A nanobody against ribosomal protein S8

The binder covers a patch of helix, loop and strand on 30S ribosomal protein S8 from Culex pipiens, a surface where aliphatic side chains lie alongside acidic, basic and neutral polar ones. The binder is a 126-residue nanobody (VHH), numbered sequentially along its chain, as is the target. Nothing here is measured experimentally: both the structures and the effects on binding are computed predictions.

Target sequence: MTKNNLTNDLRKLQSTLKSKKPIQLDNNQLKSCLIAEKLAKNAANGKIIINSEVQKIVMVKPKPIKKKKIVDFLKSSRILPTITGHVLMSTTRGLMTHHQAIQDQTGGIILAIIY

Starting binder: EVQLQASGGGLVQAGGSLRLSCAASGRTSSNYIMAWFRQAPGKEREFVTAINWLLGTTSYTDSVKGRFTISRDNAKNTVYLEMNSLKPEDTAVYYCATPSRAYILRPDGESNYEYWGQGTQVTVSS

Here is the predicted structure of the unmutated complex.
Amino acid sequence: MTKNNLTNDLRKLQSTLKSKKPIQLDNNQLKSCLIAEKLAKNAANGKIIINSEVQKIVMVKPKPIKKKKIVDFLKSSRILPTITGHVLMSTTRGLMTHHQAIQDQTGGIILAIIY
Amino acid sequence: EVQLQASGGGLVQAGGSLRLSCAASGRTSSNYIMAWFRQAPGKEREFVTAINWLLGTTSYTDSVKGRFTISRDNAKNTVYLEMNSLKPEDTAVYYCATPSRAYILRPDGESNYEYWGQGTQVTVSS
């Protein structure tokens, strides 16, 4: 379950940001997270299409963050260049965005930024 | 269900000031983004400004930067738009809007906002 090609899948998504063509992801947790957050939609044959409004995906050096520090980190680091955007996190409950992690009151490891 | 009540519009001379209010009621506890849009006669609705009060950040369209300020009163669940140095080009119906989800990808994307107030008219005479 947790053996994943997360980096490879994120690079696949990066490569389709302009074309928005359907792609196959190997990491099921990433696929589920992207669809739940409306960052992607299902397409034919189990493929997905990245949301047309996504402009950039930035992979970052993994950084553990405690649940109570997520908001402070986002504020101080200015890691999100706009008032919107999603920070992808690996948690004990699976891959999720910082929005879901804050709501679930869980910490985790920051992996990527999608905006 | 979220209900938005926009108020504070009126007639003002060029160079004047107005403060708009948007009071939110209903289930908004997980949502921390509110935006103002405006629609002038014969034009498409356009983004003016947005606030994310979880992060304390704001975004403004270029034409209002330095003249308009968006803010939020945490106690009243109300977002304000302070408009200074008003110009005839600012004449429009101003709408507040909020998304149905906690986050959206782009603050200026009209389709990202599910809930809209009824609007309040701002008229700036020369």

All edits are in the binder. Each variant is built on the best design so far, called the reference, and compared with it. The starting binder is the first reference.

1. Y32W+R106P changes Y32 in CDR1, which has no lasting contact with the target, and R106 in CDR3, which lies against target E53. Should the binder carry this pair, its predicted affinity falls, so the reference stays. The variant cannot be placed on the target with confidence. Proline removes a positive charge beside an acid and restricts the backbone, a plausible cost, though the bulkier tryptophan may contribute.

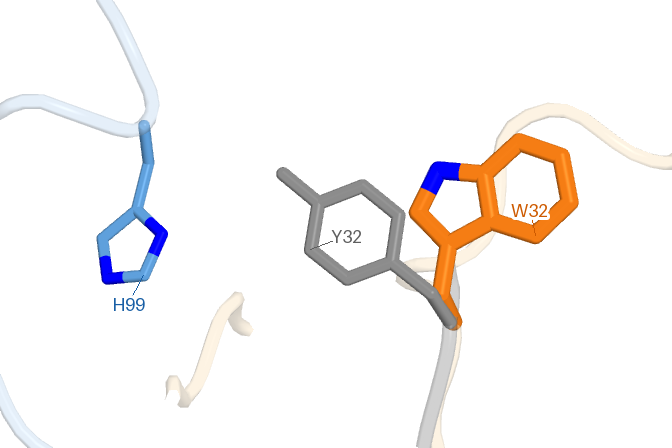
Y32W near target H99, overlaid on the reference pose, with the old side chain gray, the new one orange and target residues blue. The close-ups each come from a single predicted structure, whose polar contacts are dashed; the text counts only contacts that most of the models share.

2. R101K+Y103F alters two CDR3 residues: R101 rests against target K38, and Y103 against target H86 and H99. Against the target, this makes for a worse binder in the prediction, and it is dropped. No reliable binding geometry emerges. Both edits look conservative, but lysine keeps a positive charge near K38 while phenylalanine gives up a hydroxyl, and their effects cannot be separated.

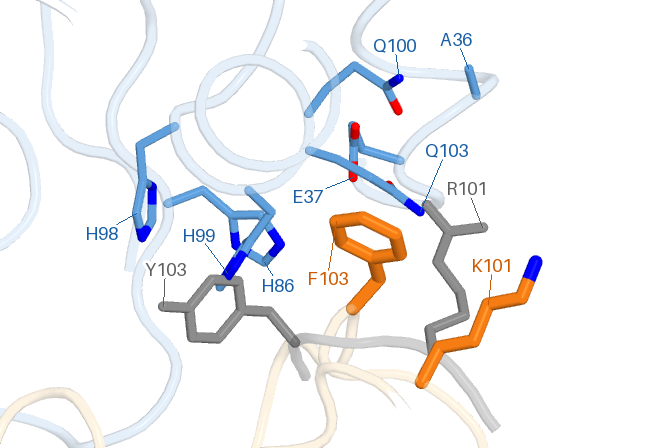
Y103F and R101K, with target residues including E37, H86, H99 and Q100.

3. R101S+G109R replaces the arginine beside target K38 and a CDR3 glycine that only grazes target E53. Put simply, the pair is predicted to make the binder stick more tightly, and it becomes the reference. S101 makes no persistent contact, and R109 still only grazes E53. Moving a positive charge away from a lysine and toward a glutamate makes electrostatic sense, although neither edit can claim the gain alone.

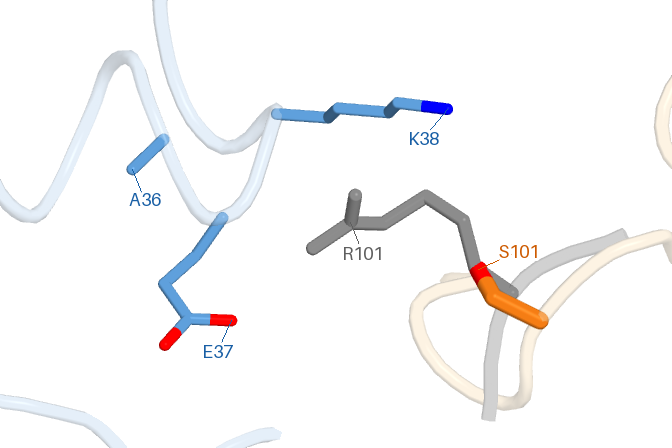
R101S, with target A36, E37 and K38.

4. S30Q+L105Q changes S30 in CDR1, at the fringe of target Q103, and L105 in CDR3, which nestles among target L39, N51, E53, V54 and H86 and makes a backbone hydrogen bond to target T84. Our model estimates that this greatly diminishes binding, so neither edit is kept. The variant's placement is uncertain. I suspect position 105, where a polar amide would replace a well-enclosed hydrocarbon side chain.

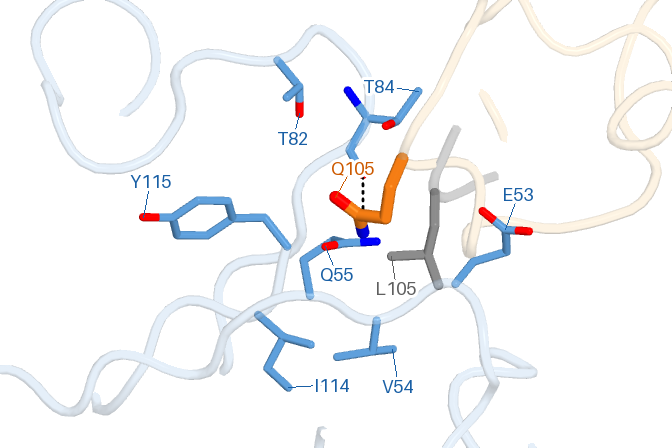
L105Q, with target residues including E53, V54, T84 and Y115.

5. P107A+R109Q edits CDR3 where P107 sits on target I83 and T84 and R109 brushes target E53. What the pair produces is essentially unaltered predicted binding, and the reference stands. A107 retains I83 but loses T84, while Q109 has no regular partner. Unless the edits offset each other, neither the proline ring nor this arginine seems essential at this stage.

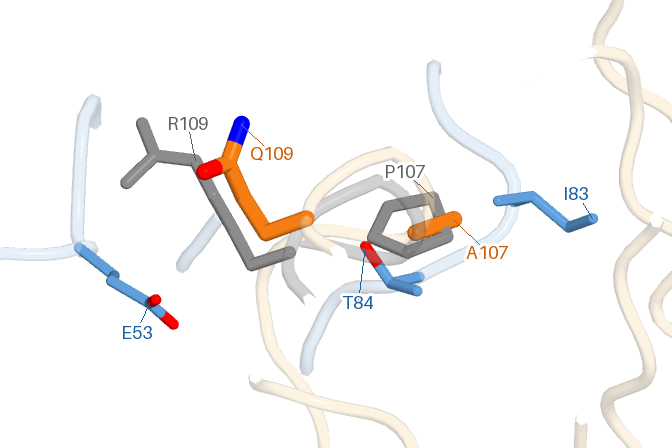
P107A and R109Q, with target E53, I83 and T84.

6. P99Q+A102L replaces P99 in CDR3, which makes no sustained target contact, and nearby A102, which just reaches target H99. The predicted affinity reads lower, and the variant is set aside. With no dependable pose, the cause is open. Leucine may be a poor match for the polar target residues nearby, or glutamine may change how the loop folds.

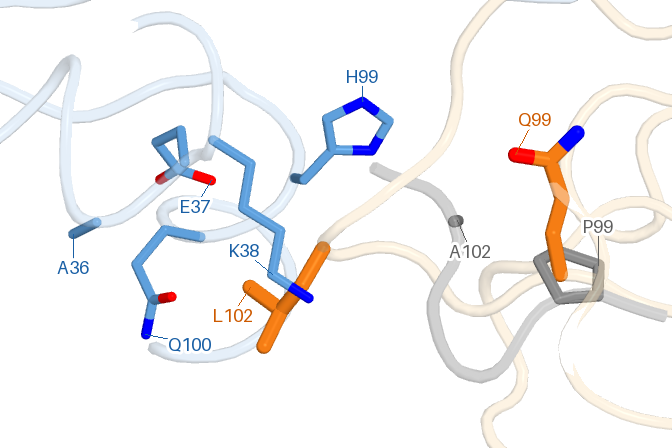
A102L and P99Q overlaid on the reference pose, with target residues including E37, H99 and Q100.

7. L54F+T58Y puts aromatic rings into CDR2, where L54 leans on target V71 and T58 skims target I83. Should the binder take both, its affinity is expected to fall, so the reference is unchanged. The complex is not modelled with confidence. Two larger side chains may crowd this hydrophobic patch, but either could be responsible.

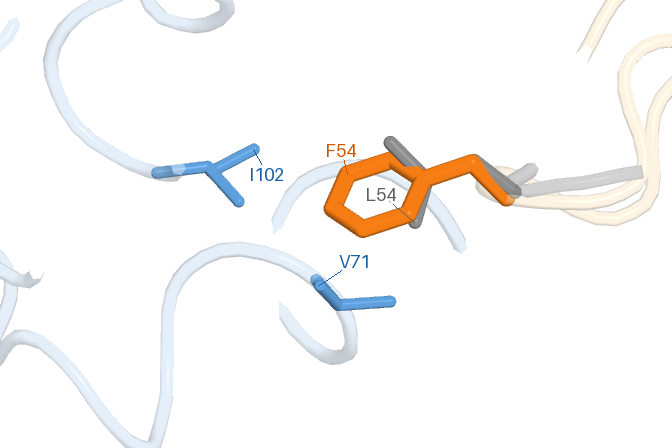
L54F, with target V71 and I102.

8. L55M+S59P also changes CDR2, at L55, which contacts target L74, and S59, which lightly meets target I83. Against the target, this makes for a much worse predicted binder, and it is discarded. No trustworthy pose is found. Methionine stays hydrophobic but loses leucine's branched shape; proline removes a backbone NH and could distort the strand leaving CDR2.

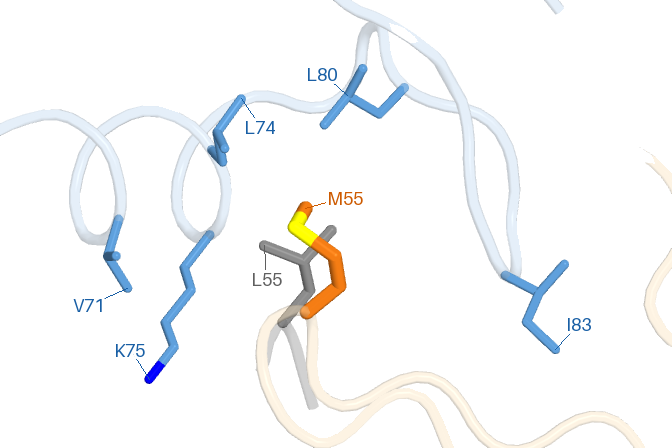
L55M, with target V71, L74, K75, L80 and I83.

9. S59N is a single edit to the serine at the margin of target I83. Put simply, the binder is predicted to stick about as before, and the reference keeps its serine. N59 meets I83 just as lightly. The position appears to tolerate another small polar residue without gaining anything from it.

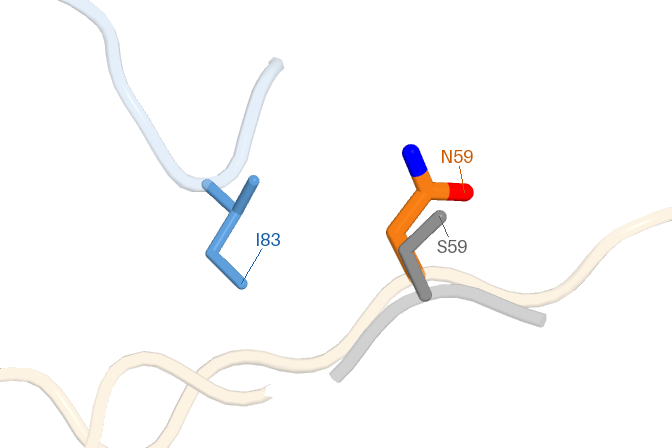
S59N, with target I83.

10. T57S removes a methyl group from a CDR2 residue that rests on target I83. Our model estimates that this boosts binding, and T57S joins the reference. S57 now makes only glancing contact with I83, so added contact does not explain the gain. Losing the branch may let the loop settle more comfortably. Here, at least, the credit belongs to one edit.

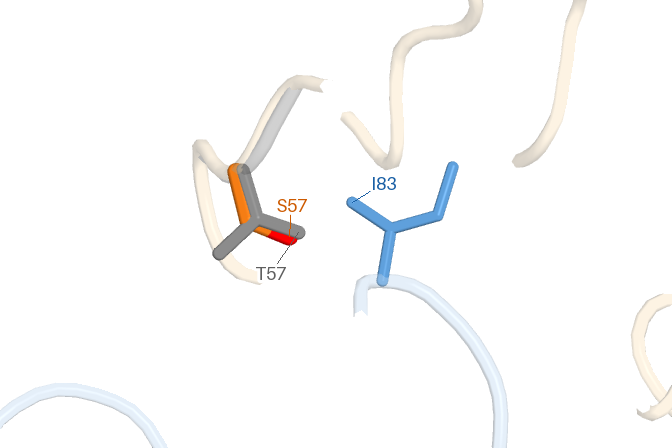
T57S, with target I83.

11. L55V+S100R shortens the leucine against target L74 and enlarges S100, a CDR3 residue with no stable target contact. What this produces is much weaker predicted binding, and both edits are left behind. V55 still reaches L74, and R100 finds no steady partner, so the contacts offer little explanation. Valine may fill the space less well, or arginine may disturb CDR3.

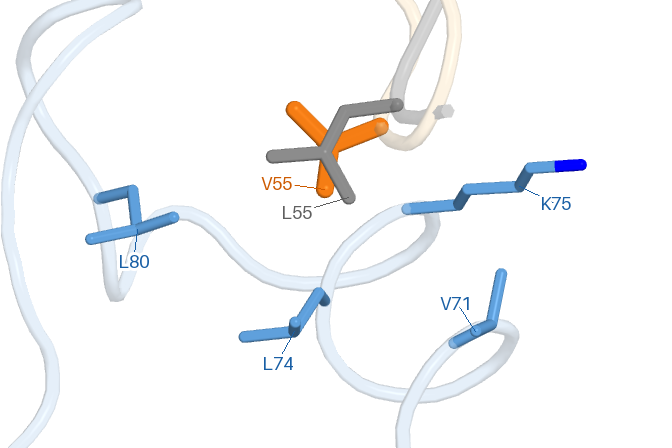
L55V, with target V71, L74, K75 and L80.

12. A102P+Y103F changes A102, at the edge of target H99, and Y103, which in this reference lies against H99 and hydrogen-bonds to target Q100 and, through the backbone, to target H86. Predicted affinity comes out far lower, and the reference holds. P102 still grazes H99 and F103 keeps its H99 contact, but both hydrogen bonds disappear. The missing hydroxyl could account for the Q100 bond, and proline's backbone constraint for the H86 bond.

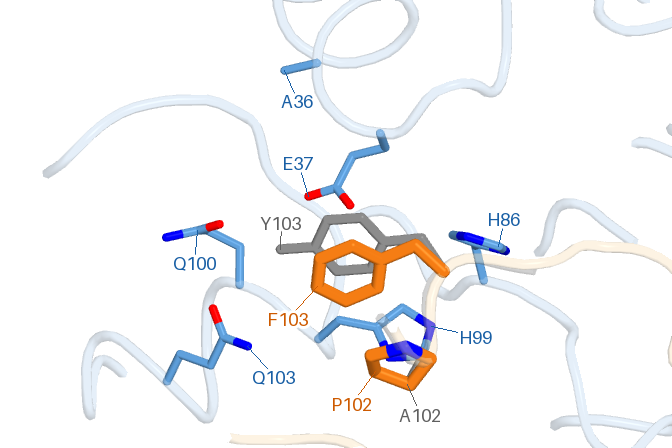
Y103F and A102P, with target residues including H86, H99 and Q100.

13. S30D+L105G places an acid near target Q103 and strips the side chain from L105, which now contacts target Y115 as well as L39, N51, E53, V54 and H86. Should the binder carry these edits, its computed affinity drops sharply, so they are not retained. The pose is unresolved. Glycine would empty the leucine's site and might loosen its backbone bond to target T84. This agrees with variant 4, though both also change S30.

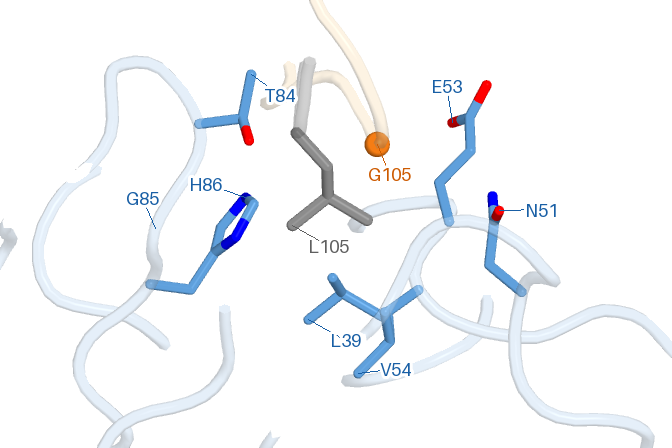
L105G, with target residues including L39, N51, E53, V54, T84 and H86.

14. T58A+R106F trims the threonine bordering target I83 and replaces the arginine alongside target E53. Against the target, the pair makes for a far worse binder by prediction, and the reference remains. There is no convincing placement to inspect. As in variant 1, a positive charge beside E53 is lost, which suggests that it matters, although T58A could share the blame.

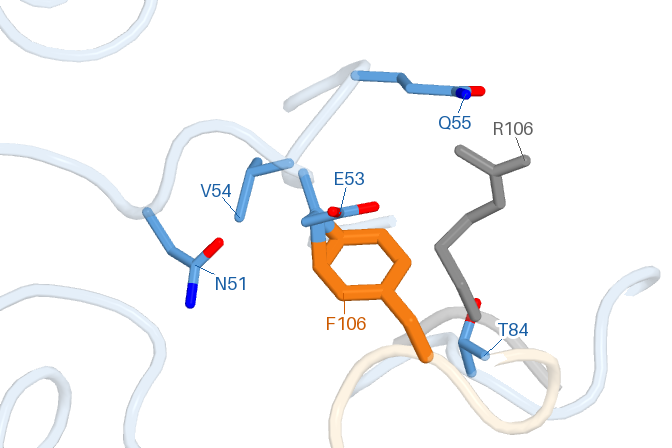
R106F, with target N51, E53, V54, Q55 and T84.

15. S101R+P107V restores arginine at a position currently without steady target contact and replaces the proline on target I83 and T84. Put simply, the binder is expected to stick less tightly, and the variant is not adopted. R101 again brings its charge close to target K38, and V107 keeps only I83. Binder I33 gains contact with I83, but binder Y103 trades its backbone bond to target H86 for simple contact, and binder I104 leaves T84. Repulsion from K38 would fit both this and variant 3.

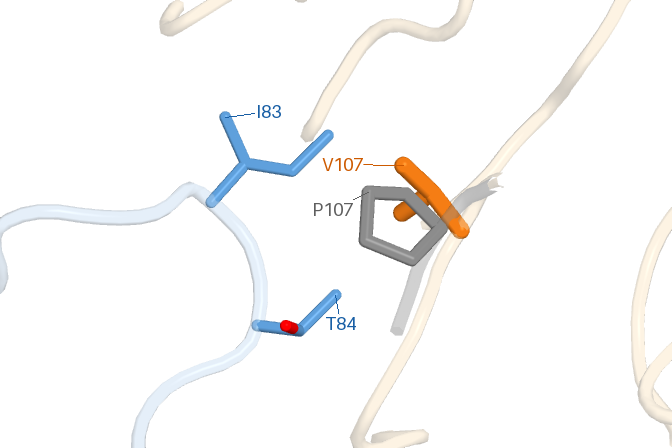
P107V, with target I83 and T84.

16. P99G+A102R revisits the proline with no regular target contact and the alanine just reaching target H99. Our model estimates that this greatly boosts binding, and it becomes the reference. R102 lies against target E37, H99 and Q100, forming a salt bridge with E37, hydrogen bonds to Q100 and target Q103, and a backbone bond to target H86. Binder Y103 moves from H86 and H99 to target K38, binder I104 leaves target T84, and binder I33 meets target I83. Framework R72 ends up near the like-charged target K75. Arginine's reach and polar tip probably suit this site better than leucine or proline did; G99 has no steady contact but may let the loop rearrange.

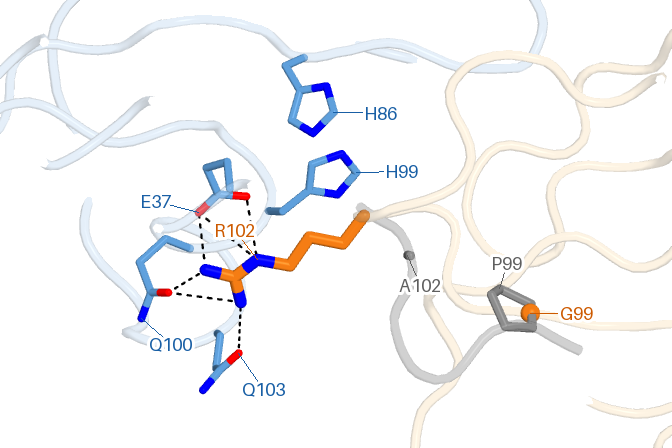
A102R and P99G, with target E37, H86, H99, Q100 and Q103.

17. R102F+Y103F replaces the arginine bonded to target E37, Q100 and Q103, and the tyrosine now against target E37 and K38. What this produces is far weaker computed binding, so the reference is kept. F102 preserves contact with target E37, H99 and Q100 and the backbone bond to target H86, but loses the salt bridge and side-chain hydrogen bonds. F103 keeps the tyrosine's neighbours, and binder S101 gains a backbone bond to H99. Bulk at 102 therefore seems insufficient without polar chemistry, though Y103F may also cost something.

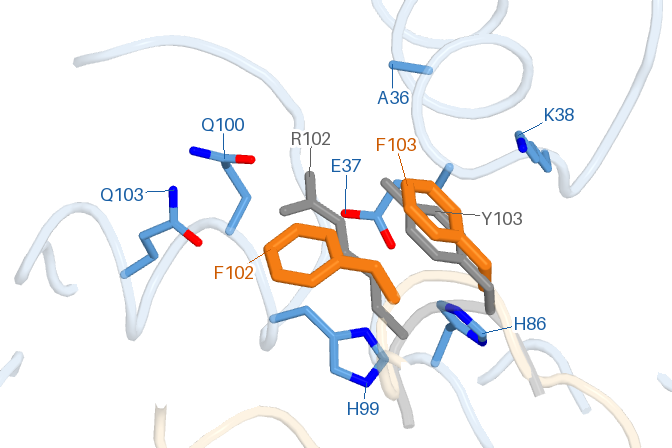
R102F and Y103F, with target residues including E37, K38, H99, Q100 and Q103.

18. L55D+R109L changes the leucine against target L74 and R109, which in this reference forms a salt bridge with target E53. The affinity prediction points steeply down, and neither edit is carried forward. The variant has no well-defined pose. Each edit looks mismatched, putting a charge against a hydrophobic residue or a hydrocarbon against an acid, and either could explain the loss.

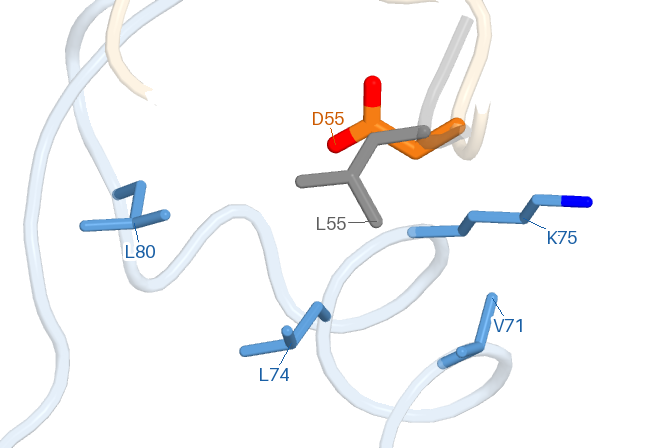
L55D overlaid on the reference pose, with target V71, L74, K75 and L80.

The best design overall is variant 16, carrying T57S+P99G+R101S+A102R+G109R. It is predicted to bind far better than the starting binder, and its interface is modelled with confidence.

Final binder: EVQLQASGGGLVQAGGSLRLSCAASGRTSSNYIMAWFRQAPGKEREFVTAINWLLGSTSYTDSVKGRFTISRDNAKNTVYLEMNSLKPEDTAVYYCATGSSRYILRPDRESNYEYWGQGTQVTVSS

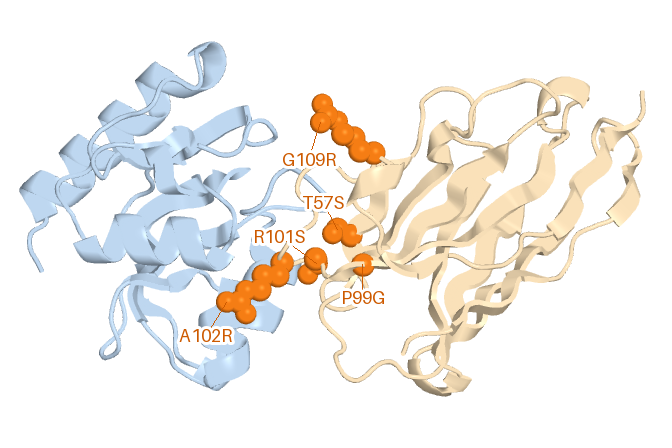
The whole final complex, with the target pale blue, the binder pale orange and side chains that differ from the start as orange spheres.

For this target, the predictions favor a CDR3 that matches the local charges. Arginine at binder 102 engages target E37, Q100 and Q103, with glycine at 99 as its companion. Binder R106, R109 and N112 gather around target E53, and a small neutral residue at 101 avoids repulsion from target K38. Binder L105 fits against target L39, N51 and E53, with a backbone bond to T84. Tyrosine is the safer choice at binder 103, since every variant with phenylalanine there is predicted to bind worse.

On the hydrophobic side, the predictions favor leucines at binder 54 and 55 against target V71 and L74. Target I83 is surrounded by binder I33, N52, S59 and P107, with N52 hydrogen-bonding to its backbone, and serine is preferred to threonine at 57.

They argue against a polar or missing side chain at binder 105, nonpolar replacements at 102 or 106, a positive charge at 101, and extra bulk or proline in CDR2. Only T57S and S59N are tested singly, so the other preferences are inferences from paired edits and modelled contacts.